The target is a ketosteroid isomerase homolog from Parapedobacter, possibly a single domain of the full protein, and the binder is a nanobody.

Target sequence: MKTFYSLITLVGLVACNPQGQEGASTIERTVEAFRQALVDADTAALERLTAASLSYGHSSGIVESKEEFIRTLATGASNFLSIRLSDQQITTSGDVAIVRHQLEAETADAGKDPATIRLQVMTVWQRADGQWKLLARQAVR

Starting nanobody: EVQLVESGGGVVQPGGSLRLSCVASRIILGNGLMAWYRQTPGNQRDWLATINSRGSTAYADSVKGRFTVSRDNAKNTVYLQMNSLRPEDTALYYCRDVSDDYWGQGTLVTVSS

Residues are numbered sequentially along each chain, without antibody numbering. The site spans target strands carrying Leu81, Glu106, Ala115 and Thr116, a loop running through Asp113 and Pro114, and a neighboring helix. At the start, the binder's Trp47, Thr50 and Val98 gather around target Pro114, its Leu33 and Asn52 meet target Glu106, and its Ser56 rests against target Leu81.

All structures and outcomes here are computed, and none has been confirmed by experiment. Each variant is compared with the working design, the best so far, and is set aside unless it improves on it.

## Variant 1

Ala58Leu is strongly disfavored by the calculation. In the binder's CDR2, Ala58 only grazes target Asn79, Leu81 and Ala108. With leucine there is no reliable docking, which suggests that the gap is too tight for a larger side chain.

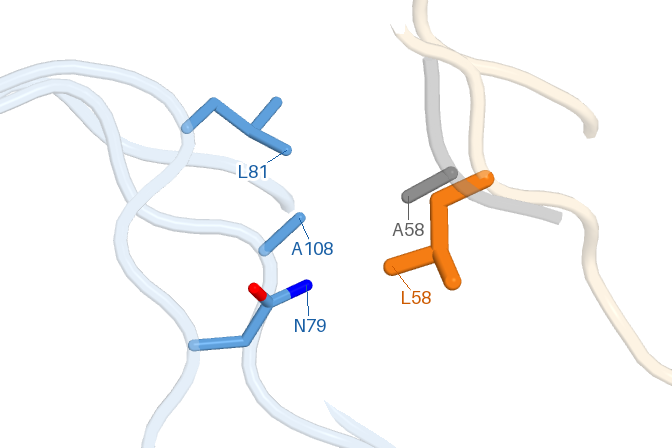
Ala58Leu beside target Asn79, Leu81 and Ala108, with the old side chain gray, the new one orange and target residues blue. Only one of the repeated predictions is pictured each time, with dashes for its possible hydrogen bonds; some don't hold up in repeat predictions, and the text doesn't count them.

## Variant 2

Asn52Asp + Ser99Leu comes out far behind in the prediction. Asn52 in CDR2 hydrogen-bonds to target Glu106, while Ser99 in CDR3 brushes target Thr116. The variant cannot be placed with confidence. Aspartate would put like charges together and remove a hydrogen-bond donor, though the leucine may also contribute.

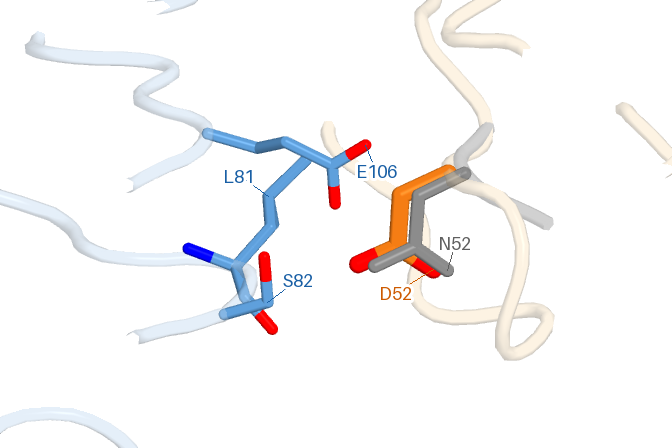
Asn52Asp overlaid on the earlier pose, near target Leu81, Ser82 and Glu106.

## Variant 3

Ala35Phe is predicted to be very harmful. Ala35 in CDR1 lies just within reach of target Pro114, and the phenylalanine version has no dependable pose. The ring probably crowds the space that receives the proline.

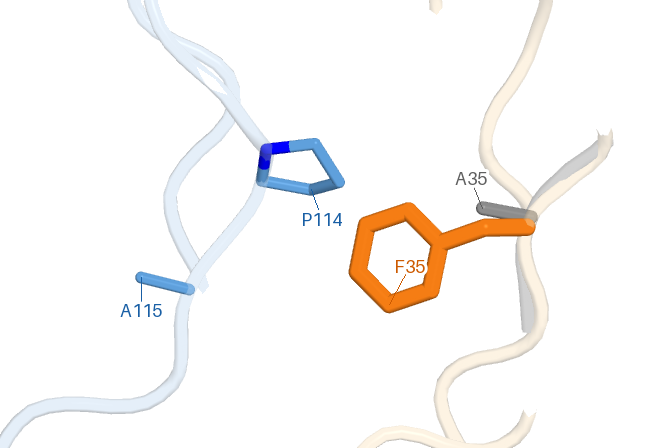
Ala35Phe overlaid on the earlier pose, near target Pro114 and Ala115.

## Variant 4

Leu33Ser falls far behind in the prediction. Leu33 in CDR1 leans on target Glu106, whose side chain offers a nonpolar stem as well as a charged tip. Small, polar serine would cover little of that stem, which may be why the docking becomes uncertain.

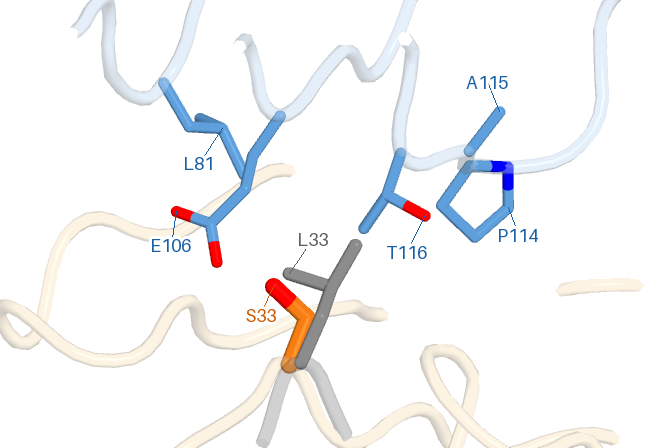
Leu33Ser overlaid on the earlier pose, facing target Leu81, Glu106 and Pro114.

## Variant 5

Leu33Glu + Ala58Ile is disfavored by the calculation, and no trustworthy pose emerges. Either swap could be responsible: one replaces a nonpolar contact with an acid beside target Glu106, and the other again adds bulk near target Leu81.

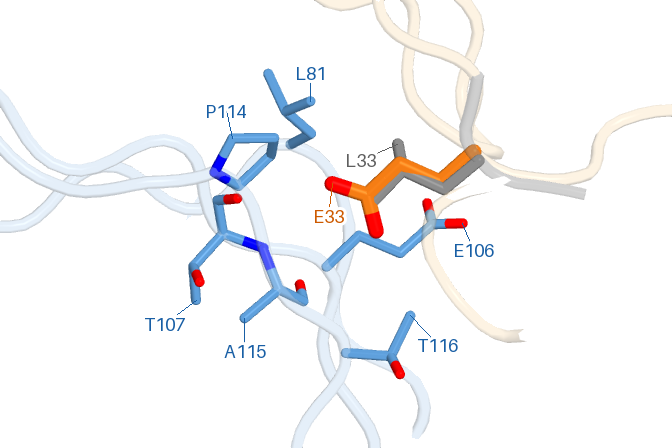
Leu33Glu overlaid on the earlier pose, facing target Leu81, Glu106 and Pro114.

## Variant 6

Leu33Phe comes out ahead in the prediction. Where leucine meets only target Glu106, phenylalanine also reaches target Leu81, Pro114, Ala115 and Thr116. Its flat ring appears to cover a broad, largely nonpolar patch that leucine leaves open. This becomes the working design.

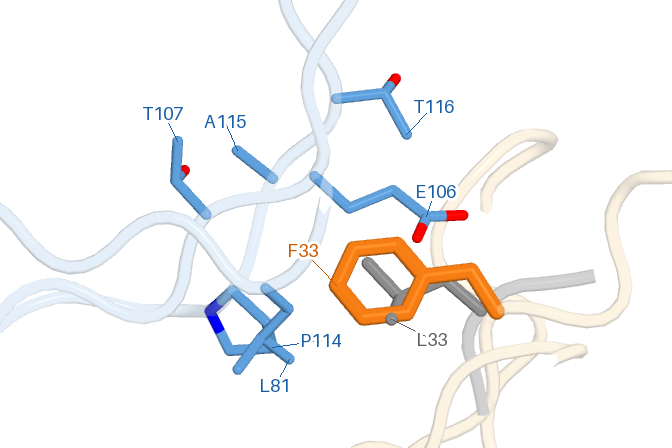
Leu33Phe among target Leu81, Glu106, Pro114, Ala115 and Thr116.

## Variant 7

Thr50Val + Ser56Arg is predicted to be helpful, and both CDR2 swaps are carried forward. Valine keeps threonine's contact with target Pro114, replacing a hydroxyl with a methyl. Arginine retains serine's contact with target Leu81, and its long, positive side chain adds a salt bridge to target Asp40 and hydrogen bonds to the backbone of target Val39 and Leu81.

Elsewhere, binder Trp47 gains a hydrogen bond to the backbone of target Lys112, while binder Phe33 loses touch with target Thr116. Arginine makes the more visible change, but neither swap is tested alone.

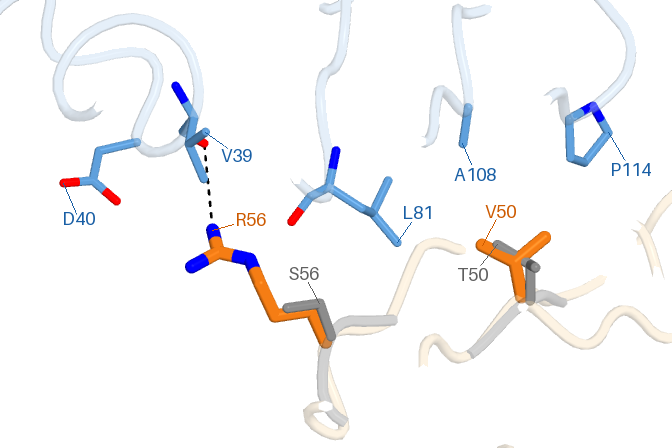
Thr50Val + Ser56Arg with target Val39, Asp40, Leu81 and Pro114.

## Variant 8

Phe33Asn is heavily disfavored by the calculation. The ring that covers target Leu81, Glu106, Pro114 and Ala115 gives way to a short amide, and the pose becomes unreliable. As with serine, a small polar group seems poorly matched to this patch.

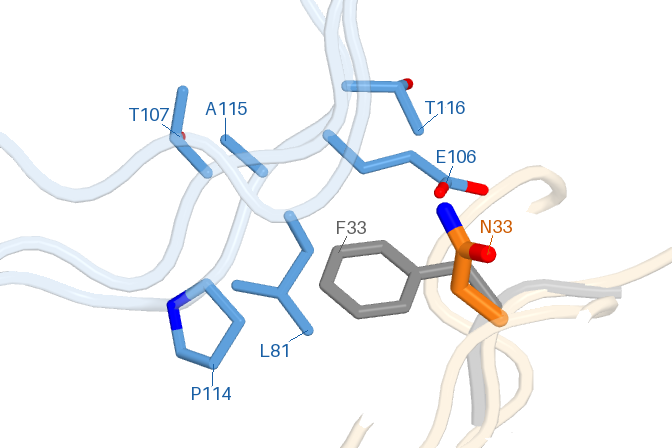
Phe33Asn overlaid on the earlier pose, facing target Leu81, Glu106 and Pro114.

## Variant 9

Phe33Val + Val98Ile comes out about level in the prediction. Val33 reaches only target Leu81 and Glu106, while Ile98 in CDR3 keeps target Pro114 but loses Ala115.

The pose shifts: binder Trp47 now touches target Asp113, binder Val50 touches target Leu81, and binder Asn52 trades its hydrogen bond with target Glu106 for one with the Leu81 backbone. Binder Trp47 and Arg56 lose their backbone bonds to target Lys112 and Leu81, respectively. This resettling may offset the missing ring, but the working design keeps Phe33 and Val98.

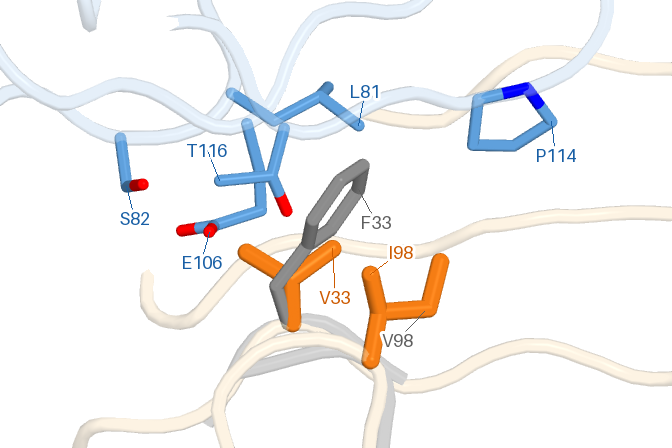
Phe33Val + Val98Ile near target Leu81, Glu106 and Pro114, with the old binder laid onto the new pose.

## Variant 10

Val50Ala + Ser99Gly is predicted to be harmless, without offering a gain. Alanine still meets target Pro114, and glycine, like serine, only skims target Thr116. The same Trp47 and Arg56 backbone bonds disappear, while binder Asn52 bonds to the target Leu81 backbone and binder Arg56 settles against target Val39. Neither trimmed side chain seems essential.

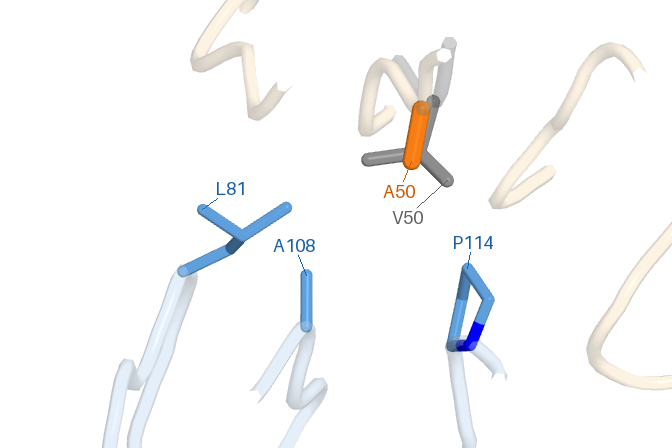
Val50Ala near target Leu81, Ala108 and Pro114.

## Variant 11

Val50Ile + Asn52Tyr is strongly disfavored by the calculation, with no credible docking. Isoleucine adds bulk against target Pro114, and tyrosine replaces the compact amide bonded to target Glu106. Crowding is plausible at either position.

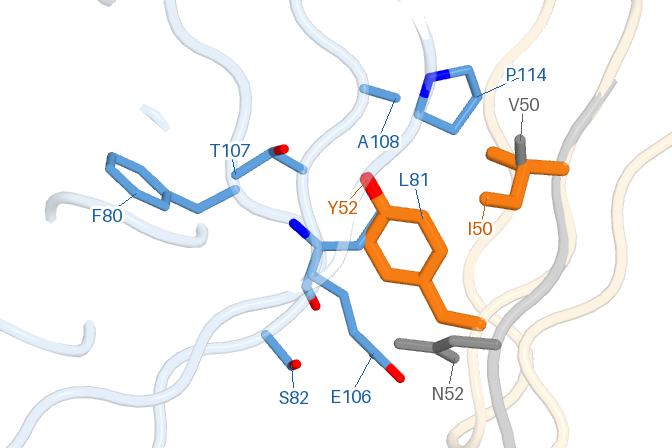
Val50Ile + Asn52Tyr overlaid on the earlier pose, near target Leu81, Glu106 and Pro114.

## Variant 12

Asn52Phe + Arg56Tyr lands far behind in the prediction, again without a reliable pose. Phenylalanine cannot replace the hydrogen bond to target Glu106, and tyrosine cannot form the salt bridge to target Asp40. The cost of each loss cannot be separated.

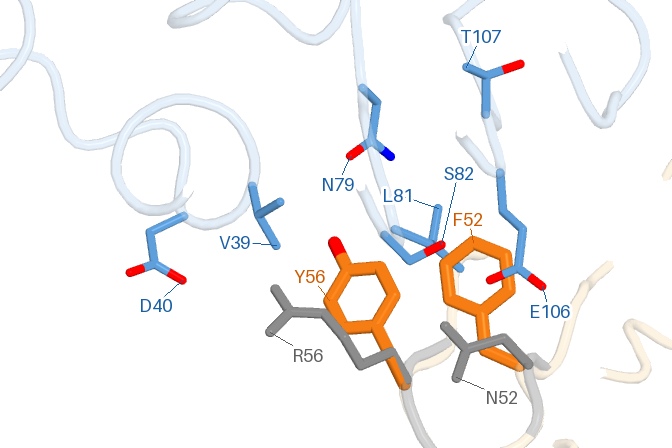
Asn52Phe + Arg56Tyr overlaid on the earlier pose, near target Val39, Asp40, Leu81 and Glu106.

## Variant 13

Phe33Trp is predicted to be very harmful. The nanobody docks differently, with tryptophan lying against target Asn79 and Leu81 and hydrogen-bonding to the backbone of target Val39 and Phe80. It has left target Glu106, Pro114 and Ala115, so the larger ring probably does not fit where phenylalanine sits.

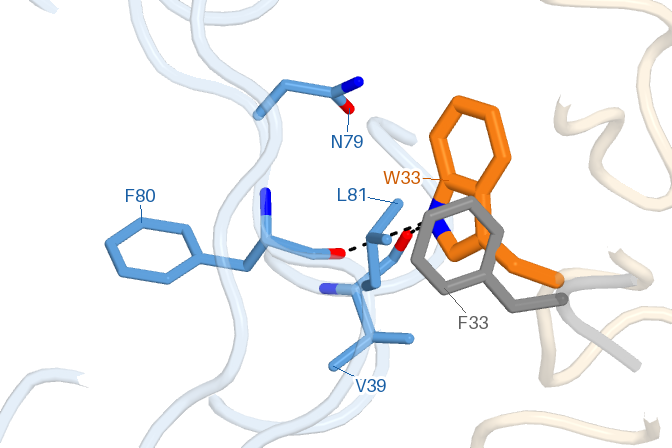
Phe33Trp near target Val39, Asn79, Phe80 and Leu81, with the old binder laid onto the new pose.

## Variant 14

Arg96Tyr + Ser99Arg is favored by the calculation, and both CDR3 swaps join the working design. Arg96 only grazes target Pro114, and Tyr96 makes no consistent target contact. Arg99 turns serine's glancing contact with target Thr116 into a firm one and forms a salt bridge with target Glu106.

Binder Phe33 regains target Thr116, and framework Tyr37 now touches and hydrogen-bonds to target Asp113. The backbone bonds from binder Trp47 to target Lys112 and from binder Arg56 to target Leu81 are lost. The salt bridge is an appealing explanation, though Tyr96 could help indirectly.

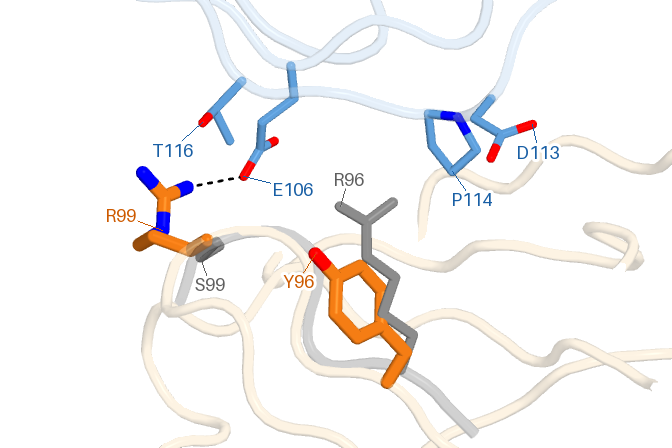
Arg96Tyr + Ser99Arg with target Glu106, Asp113, Pro114 and Thr116.

## Variant 15

Val50Ile + Asn52Tyr, now applied to the updated working design, again comes out far behind and cannot be docked with confidence. Here binder Asn52 bonds to both target Glu106 and the Leu81 backbone, and Val50 still meets target Pro114. The CDR3 swaps do not rescue the bulkier pair.

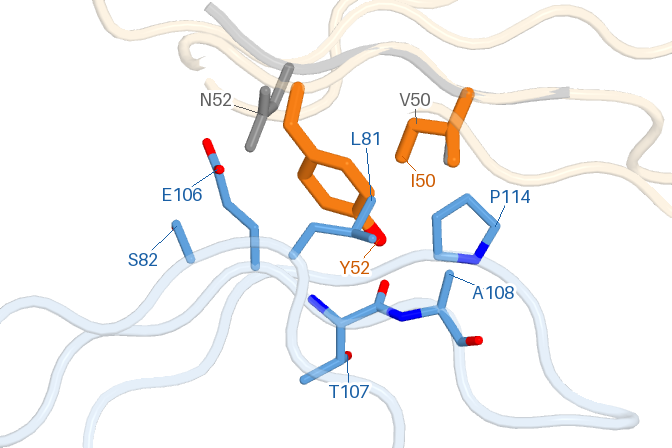
Val50Ile + Asn52Tyr overlaid on the earlier pose, near target Leu81, Glu106 and Pro114.

## Variant 16

Phe33Leu + Val50Thr, which restores two starting residues, is strongly disfavored by the calculation. Threonine keeps target Pro114, but leucine retreats to target Glu106 alone, and binder Arg99 slips off target Thr116. Given variant 6, losing the ring probably explains at least part of the drop.

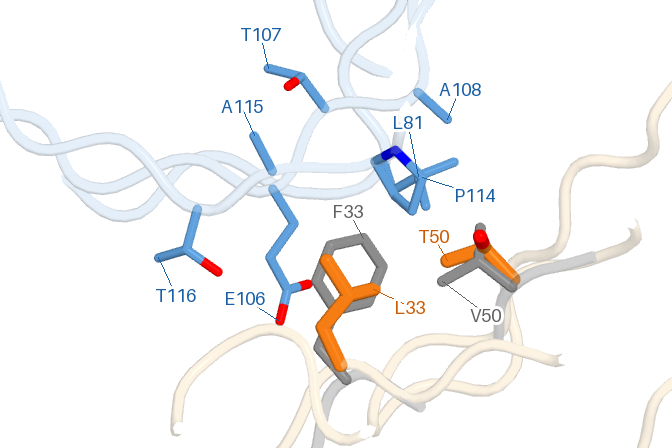
Phe33Leu + Val50Thr near target Leu81, Glu106, Pro114 and Thr116.

## Variant 17

Phe33Trp + Ala58Gly is predicted to do great harm, and its docking is uncertain. Tryptophan, already costly alone, replaces the ring spanning target Leu81 to Thr116. Glycine removes a methyl that only skims target Asn79, Leu81 and Ala108, and its own effect is unknown.

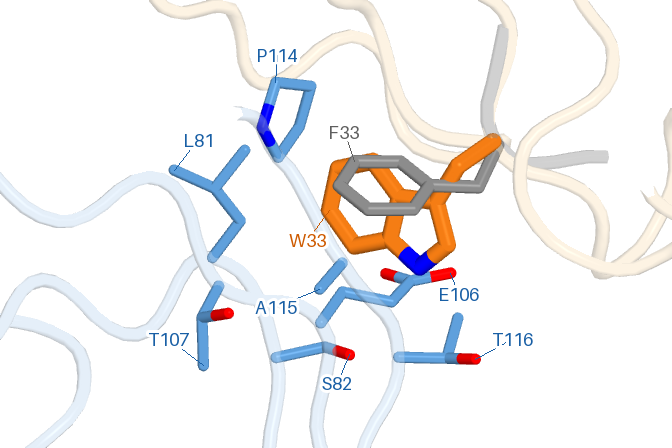
Phe33Trp overlaid on the earlier pose, facing target Leu81, Glu106, Pro114 and Thr116.

## Variant 18

Asn52Tyr + Arg99Tyr trails far behind in the prediction and yields no dependable pose. The swaps remove both an amide and a positive charge that engage target Glu106. Tyrosine can donate a hydrogen bond, but its rigid, neutral ring seems unable to stand in for both.

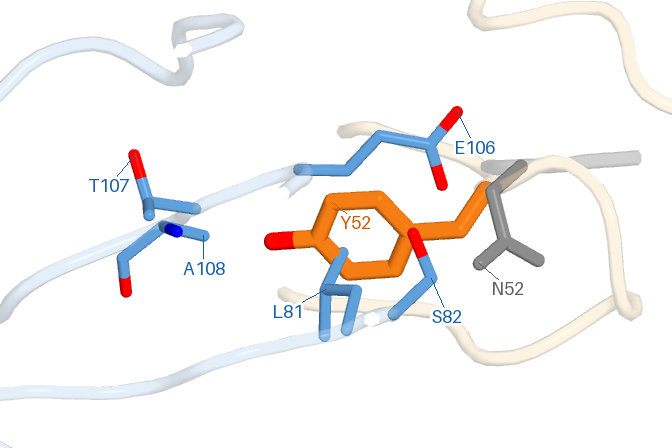
Asn52Tyr overlaid on the earlier pose, near target Leu81, Ser82 and Glu106.

## What this target wants

The best design is variant 14, carrying Leu33Phe + Thr50Val + Ser56Arg + Arg96Tyr + Ser99Arg. It comes out far ahead of the start in the prediction, with a confidently modelled interface.

Final nanobody: EVQLVESGGGVVQPGGSLRLSCVASRIILGNGFMAWYRQTPGNQRDWLAVINSRGRTAYADSVKGRFTVSRDNAKNTVYLQMNSLRPEDTALYYCYDVRDDYWGQGTLVTVSS

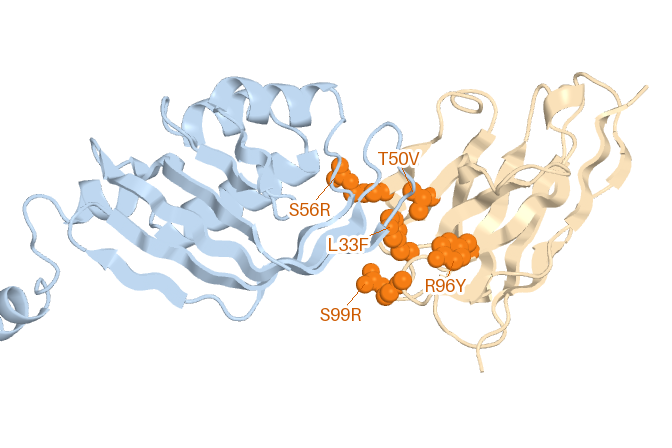
The final complex, with the target pale blue, the binder pale orange and side chains that differ from the start as orange spheres.

The predictions favor a nonpolar center bordered by partners for the target's acids. At binder position 33, phenylalanine covers target Leu81, Glu106 and Pro114 through Thr116. Leucine does less well, and valine holds level only alongside Ile98 in a shifted pose. Binder Trp47, Val50 and Val98 surround target Pro114, with valine or alanine apparently sufficient at 50.

Around this center, the favored design pairs binder Arg56 with target Asp40, binder Asn52 and Arg99 with target Glu106, and binder Tyr37 with target Asp113. Each arginine arrives with another swap, so its individual benefit is inferred.

The predictions argue against small polar residues or tryptophan at binder position 33, and against bulky replacements for Ala35 and Ala58. Acids near target Glu106 and aromatic rings at binder position 52 also look best avoided, although they appear only in paired swaps.